# Substitutions in a minibinder against a Nocardioides SixA family protein

The target, a SixA phosphatase family protein from unclassified Nocardioides (possibly a single domain): EALELLTYTHDRATLAEAVRQRRRTHALVVVRHGRARARSAWRRDDAERPLLRAGEQQAERLVPLLAAYGVTRLVSSTSRRCLQTLEPYAHMTGWELETRRRLSEEGASPAGVRRVVGDALARVDHGSSLALCTHRPVLPEVFDALGLDDPGLDPGEVLVVHLRKGRVAGTERHLVR

The starting binder, 63 residues long: MKIKEIFEELLKLYERYGKEISRELWGLIFGRVYDKYRKEMDEEDYERFRKLFRKIQEESEKR

The two are predicted to dock like this:
Amino acid sequence: EALELLTYTHDRATLAEAVRQRRRTHALVVVRHGRARARSAWRRDDAERPLLRAGEQQAERLVPLLAAYGVTRLVSSTSRRCLQTLEPYAHMTGWELETRRRLSEEGASPAGVRRVVGDALARVDHGSSLALCTHRPVLPEVFDALGLDDPGLDPGEVLVVHLRKGRVAGTERHLVR
Amino acid sequence: MKIKEIFEELLKLYERYGKEISRELWGLIFGRVYDKYRKEMDEEDYERFRKLFRKIQEESEKR
Repeated sequence: EALELLTYTHDRATLAEAVRQRRRTHALVVVRHGRARARSAWRRDDAERPLLRAGEQQAERLVPLLAAYGVTRLVSSTSRRCLQTLEPYAHMTGWELETRRRLSEEGASPAGVRRVVGDALARVDHGSSLALCTHRPVLPEVFDALGLDDPGLDPGEVLVVHLRKGRVAGTERHLVR
Repeated sequence: MKIKEIFEELLKLYERYGKEISRELWGLIFGRVYDKYRKEMDEEDYERFRKLFRKIQEESEKR
């Protein structure tokens, strides 16, 4: 039977639960880029500093996570390590990987980050689920703009912010190892 | 399970339950197939996988 493609009971229970779902929140998924080369070990432009292999593996493991939350909009800083973190999902889906310099360490400012987050919230309020990938020093301003305490995300970790009618309905934290 | 059989099973699932399966659940299903089988897909198989995902998602938007 078609459900046997999901080869264990948990998948079938998840399918049944999703079929019964009637109401949705939309998600803003806040992503800290995966593990990157240490800055002390990198002698080129910091914006080009790439993920380590462990970070690349985190990016791959984000694919099923972002898919499960129905993410169709992808917004990254201009830094290679953030782009790399979202790239496997963007490639699988074909969703556009948008960039904002204001999410990079080099281009961030309180006003700029608030503008990017405000735009993201408006898109989520209009029915999109969106992933936003940025850096440790930028995240405090992102969470401030969301009206949330900063959870202290580790590399490759995400906070899923569920929104309903413009309000935070809940959050979920995932560490992608 | 062979990649061809996975595609057949995804199509059967869509035919039987497509109207009942949410966009999020399709994402979960495709995400799990990716997680388990991506490394076994050659470029042709992966391209077919991506196209099937887009087709299902586009048809979901018409509902």

The binder's second helix lay against target Leu15 and Ala18 and a patch formed by Glu60, Val63, Pro64 and Ala68. Its third helix covered target His91 through Trp95. All structures and binding effects here came from prediction, not laboratory testing. Each step modified the best binder so far, called the reference.

## Step 1: leucine 10 to tyrosine

Leu10, in the binder's first helix, had no consistent target contact. Per the model, tyrosine probably impaired recognition of the target. The ring reached target Leu5 and Tyr8, but the binder shifted and its Ile21 left target Leu15. Accommodating the ring may have cost more than it gained.

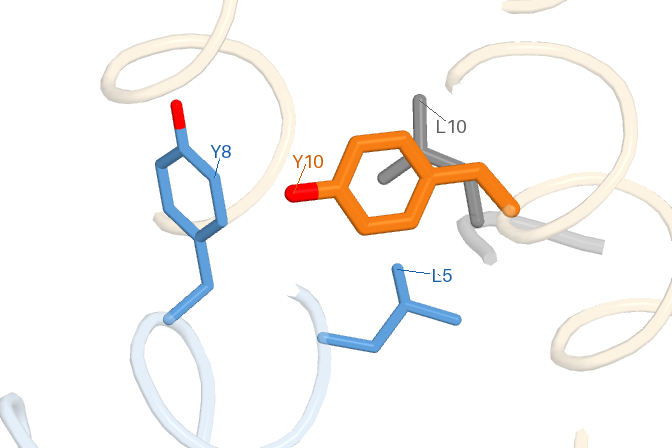
Leucine 10 (old, gray) to tyrosine (new, orange), with target Leu5 and Tyr8 (blue). The close-ups each come from a single predicted structure, whose polar contacts are dashed; the description keeps to bonds found in a majority of the models.

## Step 2: phenylalanine 53 to tyrosine

Phe53, in the third helix, rested on target Thr93 and Trp95. Next to the reference, the tyrosine variant was predicted to bind better, and it was carried forward. It kept both contacts and hydrogen-bonded to Trp95, while binder Arg54 reached target Thr93. The hydroxyl likely added a polar attachment without sacrificing ring packing.

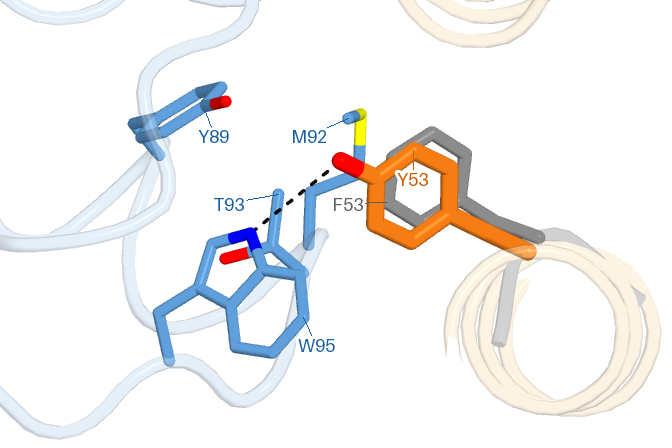
Phenylalanine 53 to tyrosine, with target Tyr89, Met92, Thr93 and Trp95.

## Step 3: arginine 50 to glutamine and arginine 54 to lysine

Binder Arg50 touched target His91 and Met92 and hydrogen-bonded to the His91 backbone, while Arg54 lay on target Thr93 and Gly94. The modelled complex was far weaker than the reference, and no reliable binding arrangement emerged. Arginine's reach and multiple hydrogen bond donors may suit this stretch of backbone, but neither substitution was tested alone.

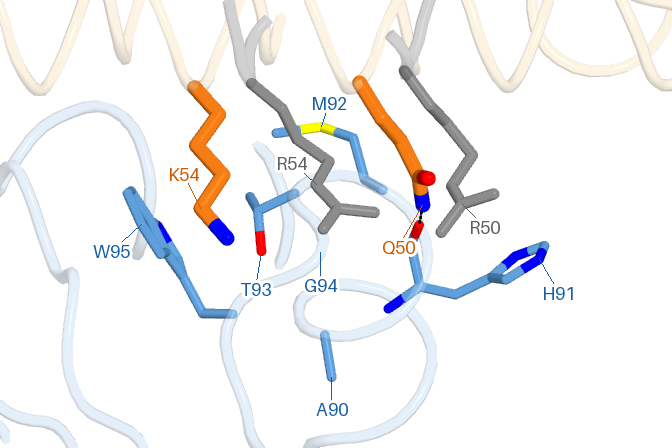
Arginine 50 to glutamine and arginine 54 to lysine, with target Ala90 through Trp95.

## Step 4: aspartate 35 to leucine and glutamine 57 to histidine

Asp35, in the second helix, touched target Pro64, and Gln57, in the third, touched target Trp95. The double variant was a stronger predicted binder and became the reference. The binder repositioned, with Leu35 against target Glu60, Val63 and Pro64, and His57 against target Gly70 and Thr72. Replacing a carboxylate beside a nonpolar patch and an acidic residue plausibly helped, though the credit belongs to the pair.

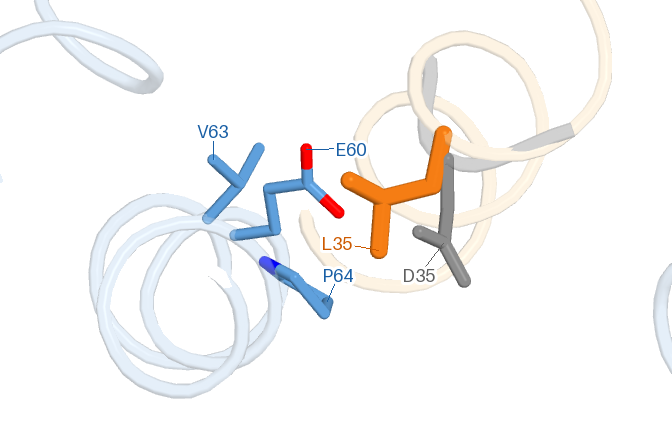
Aspartate 35 to leucine, with target Glu60, Val63 and Pro64 and the old binder laid onto the new pose.

## Step 5: histidine 57 to threonine

Binder His57 sat against target Gly70 and Thr72. According to the model, threonine probably impaired recognition severely. It found no lasting partner, the binder moved, and binder Tyr34 lost its hydrogen bond to target His91. Threonine was likely too short to support this end of the interface.

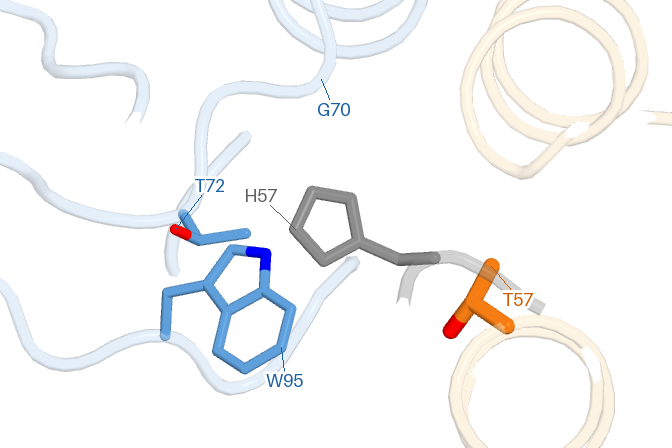
Histidine 57 to threonine, with target Gly70, Thr72 and Trp95.

## Step 6: tyrosine 34 to tryptophan

Besides bonding to target His91, Tyr34 in the second helix contacted target Val63 and Met92. The tryptophan variant was predicted to bind about as well as the reference, and was not kept. The indole covered target Glu60, Val63, Pro88 and Met92, so broader packing may have offset the missing hydrogen bond.

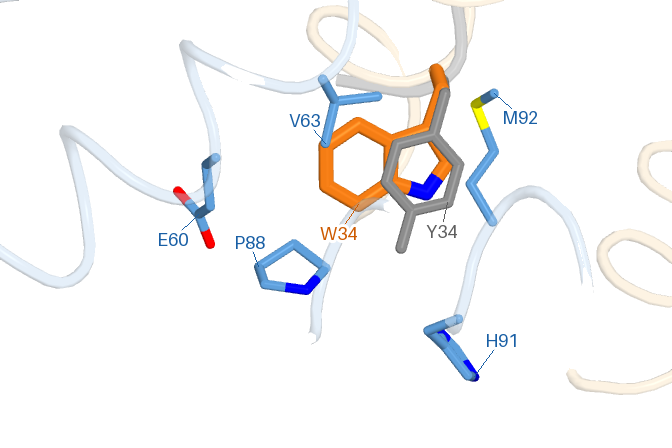
Tyrosine 34 to tryptophan, with target Glu60, Val63, Pro88, His91 and Met92.

## Step 7: leucine 35 to tryptophan

Binder Leu35 nestled against target Glu60, Val63 and Pro64. The complex with tryptophan was computed to be much less tight than the reference. The ring ended up by target Leu65, Ala68 and His174, and the displaced binder lost contacts through its Glu24, Leu28 and Tyr34. The indole was probably too bulky for leucine's place.

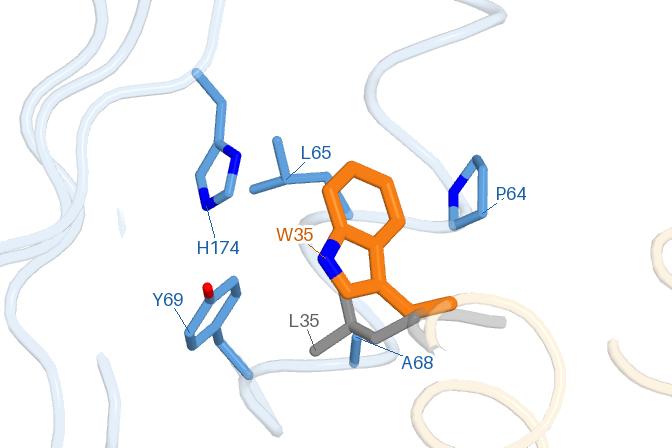
Leucine 35 to tryptophan, with target Pro64, Leu65, Ala68, Tyr69 and His174 and the old binder laid onto the new pose.

## Step 8: tyrosine 34 to methionine

Binder Tyr34 again started out bridging target Val63, His91 and Met92. The methionine variant was a far weaker predicted binder than the reference. Met34 touched only Met92, and binder Phe49 and Tyr53 lost their hold on that residue. Since tryptophan managed without the hydrogen bond, losing the broad, rigid ring was the likelier problem.

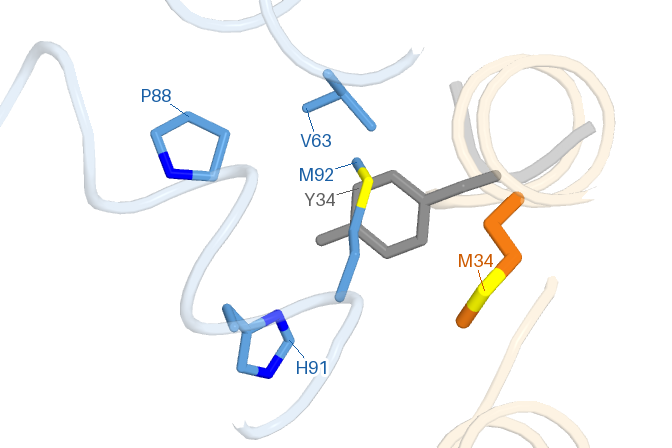
Tyrosine 34 to methionine, with target Val63, Pro88, His91 and Met92.

## Step 9: leucine 25 to isoleucine

Leu25, early in the second helix, touched target Leu6, Leu15 and Ala18. Per the model, isoleucine probably left recognition intact, and the reference stood. Ile25 had no persistent target contact, which suggests that this packing contributed little.

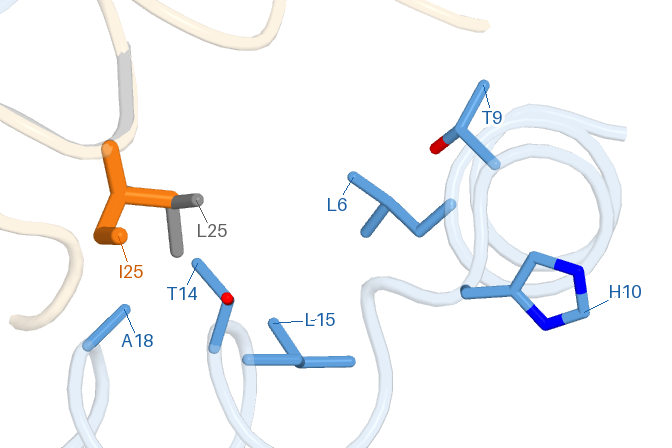
Leucine 25 to isoleucine, with target Leu6, Thr9, His10, Thr14, Leu15 and Ala18.

## Step 10: glutamate 9 to glycine and tyrosine 34 to lysine

Glu9, in the first helix, touched target Glu1 and Ala2, while binder Tyr34 held target Val63, His91 and Met92. Next to the reference, this variant was predicted to bind far worse, with no dependable placement on the target. Glycine can destabilize a helix, and lysine put a charge where a ring had packed. Either could have been responsible.

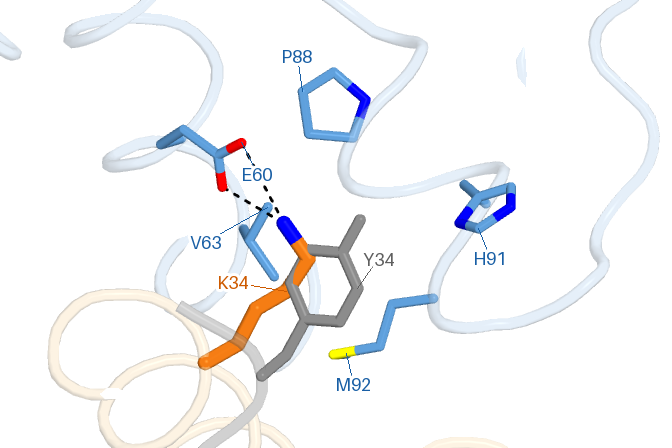
Tyrosine 34 to lysine, with target Glu60, Val63, Pro88, His91 and Met92.

## Step 11: leucine 35 to isoleucine

Binder Leu35 still met target Glu60, Val63 and Pro64. The modelled isoleucine complex was about as tight as the reference, so leucine stayed. Ile35 kept Glu60 and Val63 but not Pro64. Moderate size and nonpolar character apparently mattered more than branching.

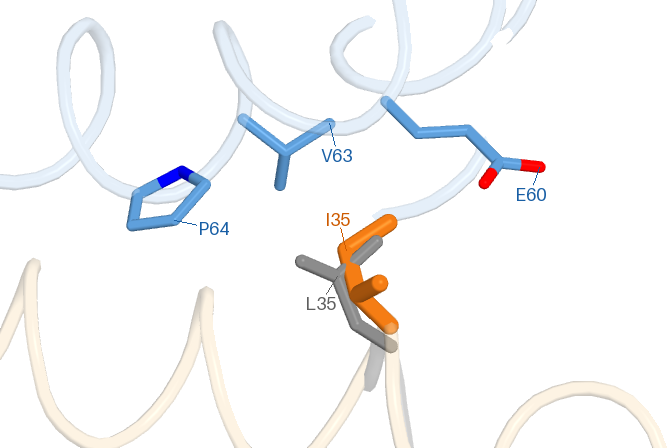
Leucine 35 to isoleucine, with target Glu60, Val63 and Pro64.

## Step 12: tyrosine 17 to aspartate

Tyr17, in the first helix, did not regularly touch the target. The aspartate variant was a roughly equal binder in the prediction and was set aside. Asp17 also stayed clear of the target, probably explaining why such different chemistry was tolerated.

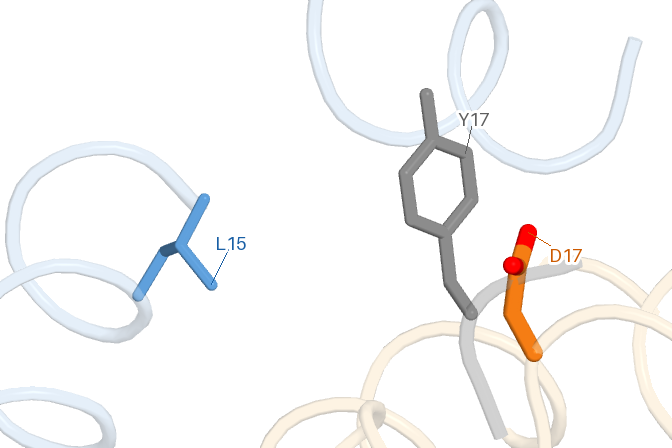
Tyrosine 17 to aspartate, with target Leu15.

## Step 13: arginine 38 to asparagine and glutamate 61 to aspartate

Arg38, in the second helix, formed a salt bridge with target Glu60, and Glu61, in the third, grazed target His26. Per the model, the substitutions probably left recognition much as it was, and neither was kept. Both shorter side chains fell out of contact, suggesting that the salt bridge was dispensable.

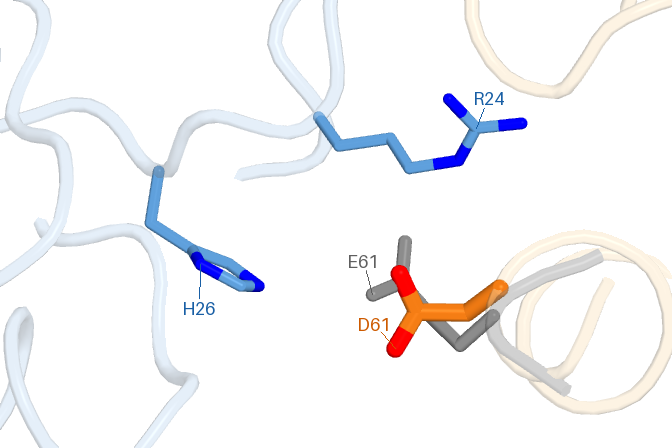
Glutamate 61 to aspartate, with target Arg24 and His26.

## Step 14: tyrosine 46 to leucine

Tyr46, in the third helix, leaned on target His91. The leucine variant was predicted to bind better than the reference and replaced it. Leu46 kept that contact, and binder Arg50 gained one with target Gly94. A smaller side chain may have let the helix settle, but the contacts do not fully explain the gain.

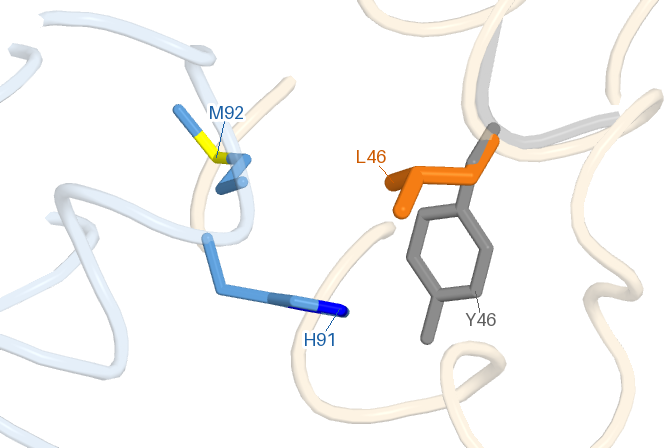
Tyrosine 46 to leucine, with target His91 and Met92.

## Step 15: serine 60 to threonine

Ser60, late in the third helix, had no stable partner on the target. The threonine complex was computed to be about as tight as the reference, which was retained. Thr60 showed a backbone hydrogen bond to target Arg24, apparently too peripheral to matter.

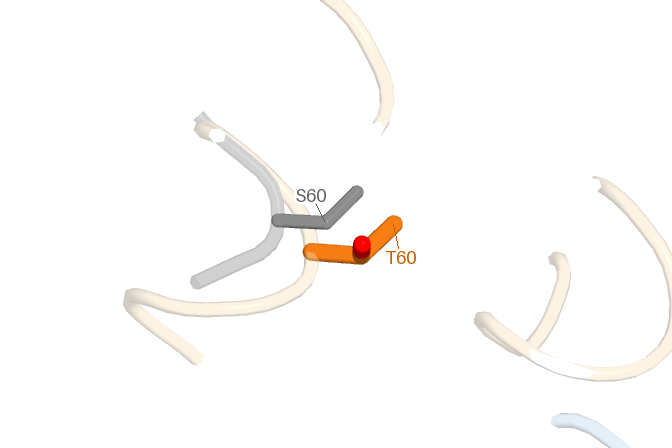
Serine 60 to threonine, with no target residue close enough to draw.

## Step 16: glycine 31 to alanine

Gly31, in the second helix, only brushed target Val63, Pro64 and Met92. The alanine variant was a similarly effective predicted binder and was not adopted. Its methyl met Val63 and Pro64 while binder Leu35 lost Pro64, so the changes may have cancelled.

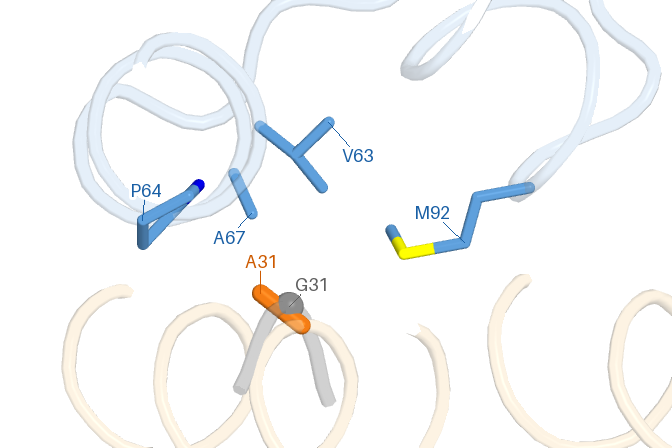
Glycine 31 to alanine, with target Val63, Pro64, Ala67 and Met92.

## The resulting design

The best binder came from step 14: MKIKEIFEELLKLYERYGKEISRELWGLIFGRVYLKYRKEMDEEDLERFRKLYRKIHEESEKR

It carried Leu35, Leu46, Tyr53 and His57, had a confidently modelled interface, and was predicted to bind far better than the start.

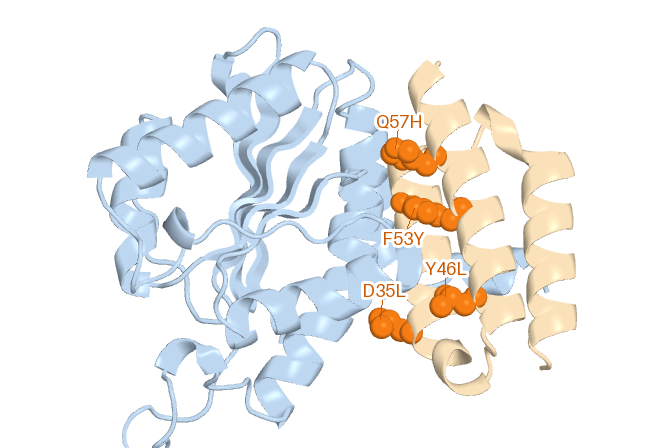
The final complex, with the target pale blue, the binder pale orange and side chains differing from the start as orange spheres.

## What this target wants

The predictions favored a large aromatic at binder position 34, reaching target Met92, beside leucine or isoleucine at 35, against target Glu60 and Val63. Along target His91 through Trp95, they favored leucine at binder position 46, tyrosine at 53, and keeping the arginines at 50 and 54, which were only tested together. Histidine suited binder position 57, facing target Gly70 and Thr72.

Binder positions 17, 25, 31, 38, 60 and 61 tolerated the substitutions tried. The predictions argued against extra bulk at 10, tryptophan at 35, giving up the ring at 34, and shortening 57 to threonine.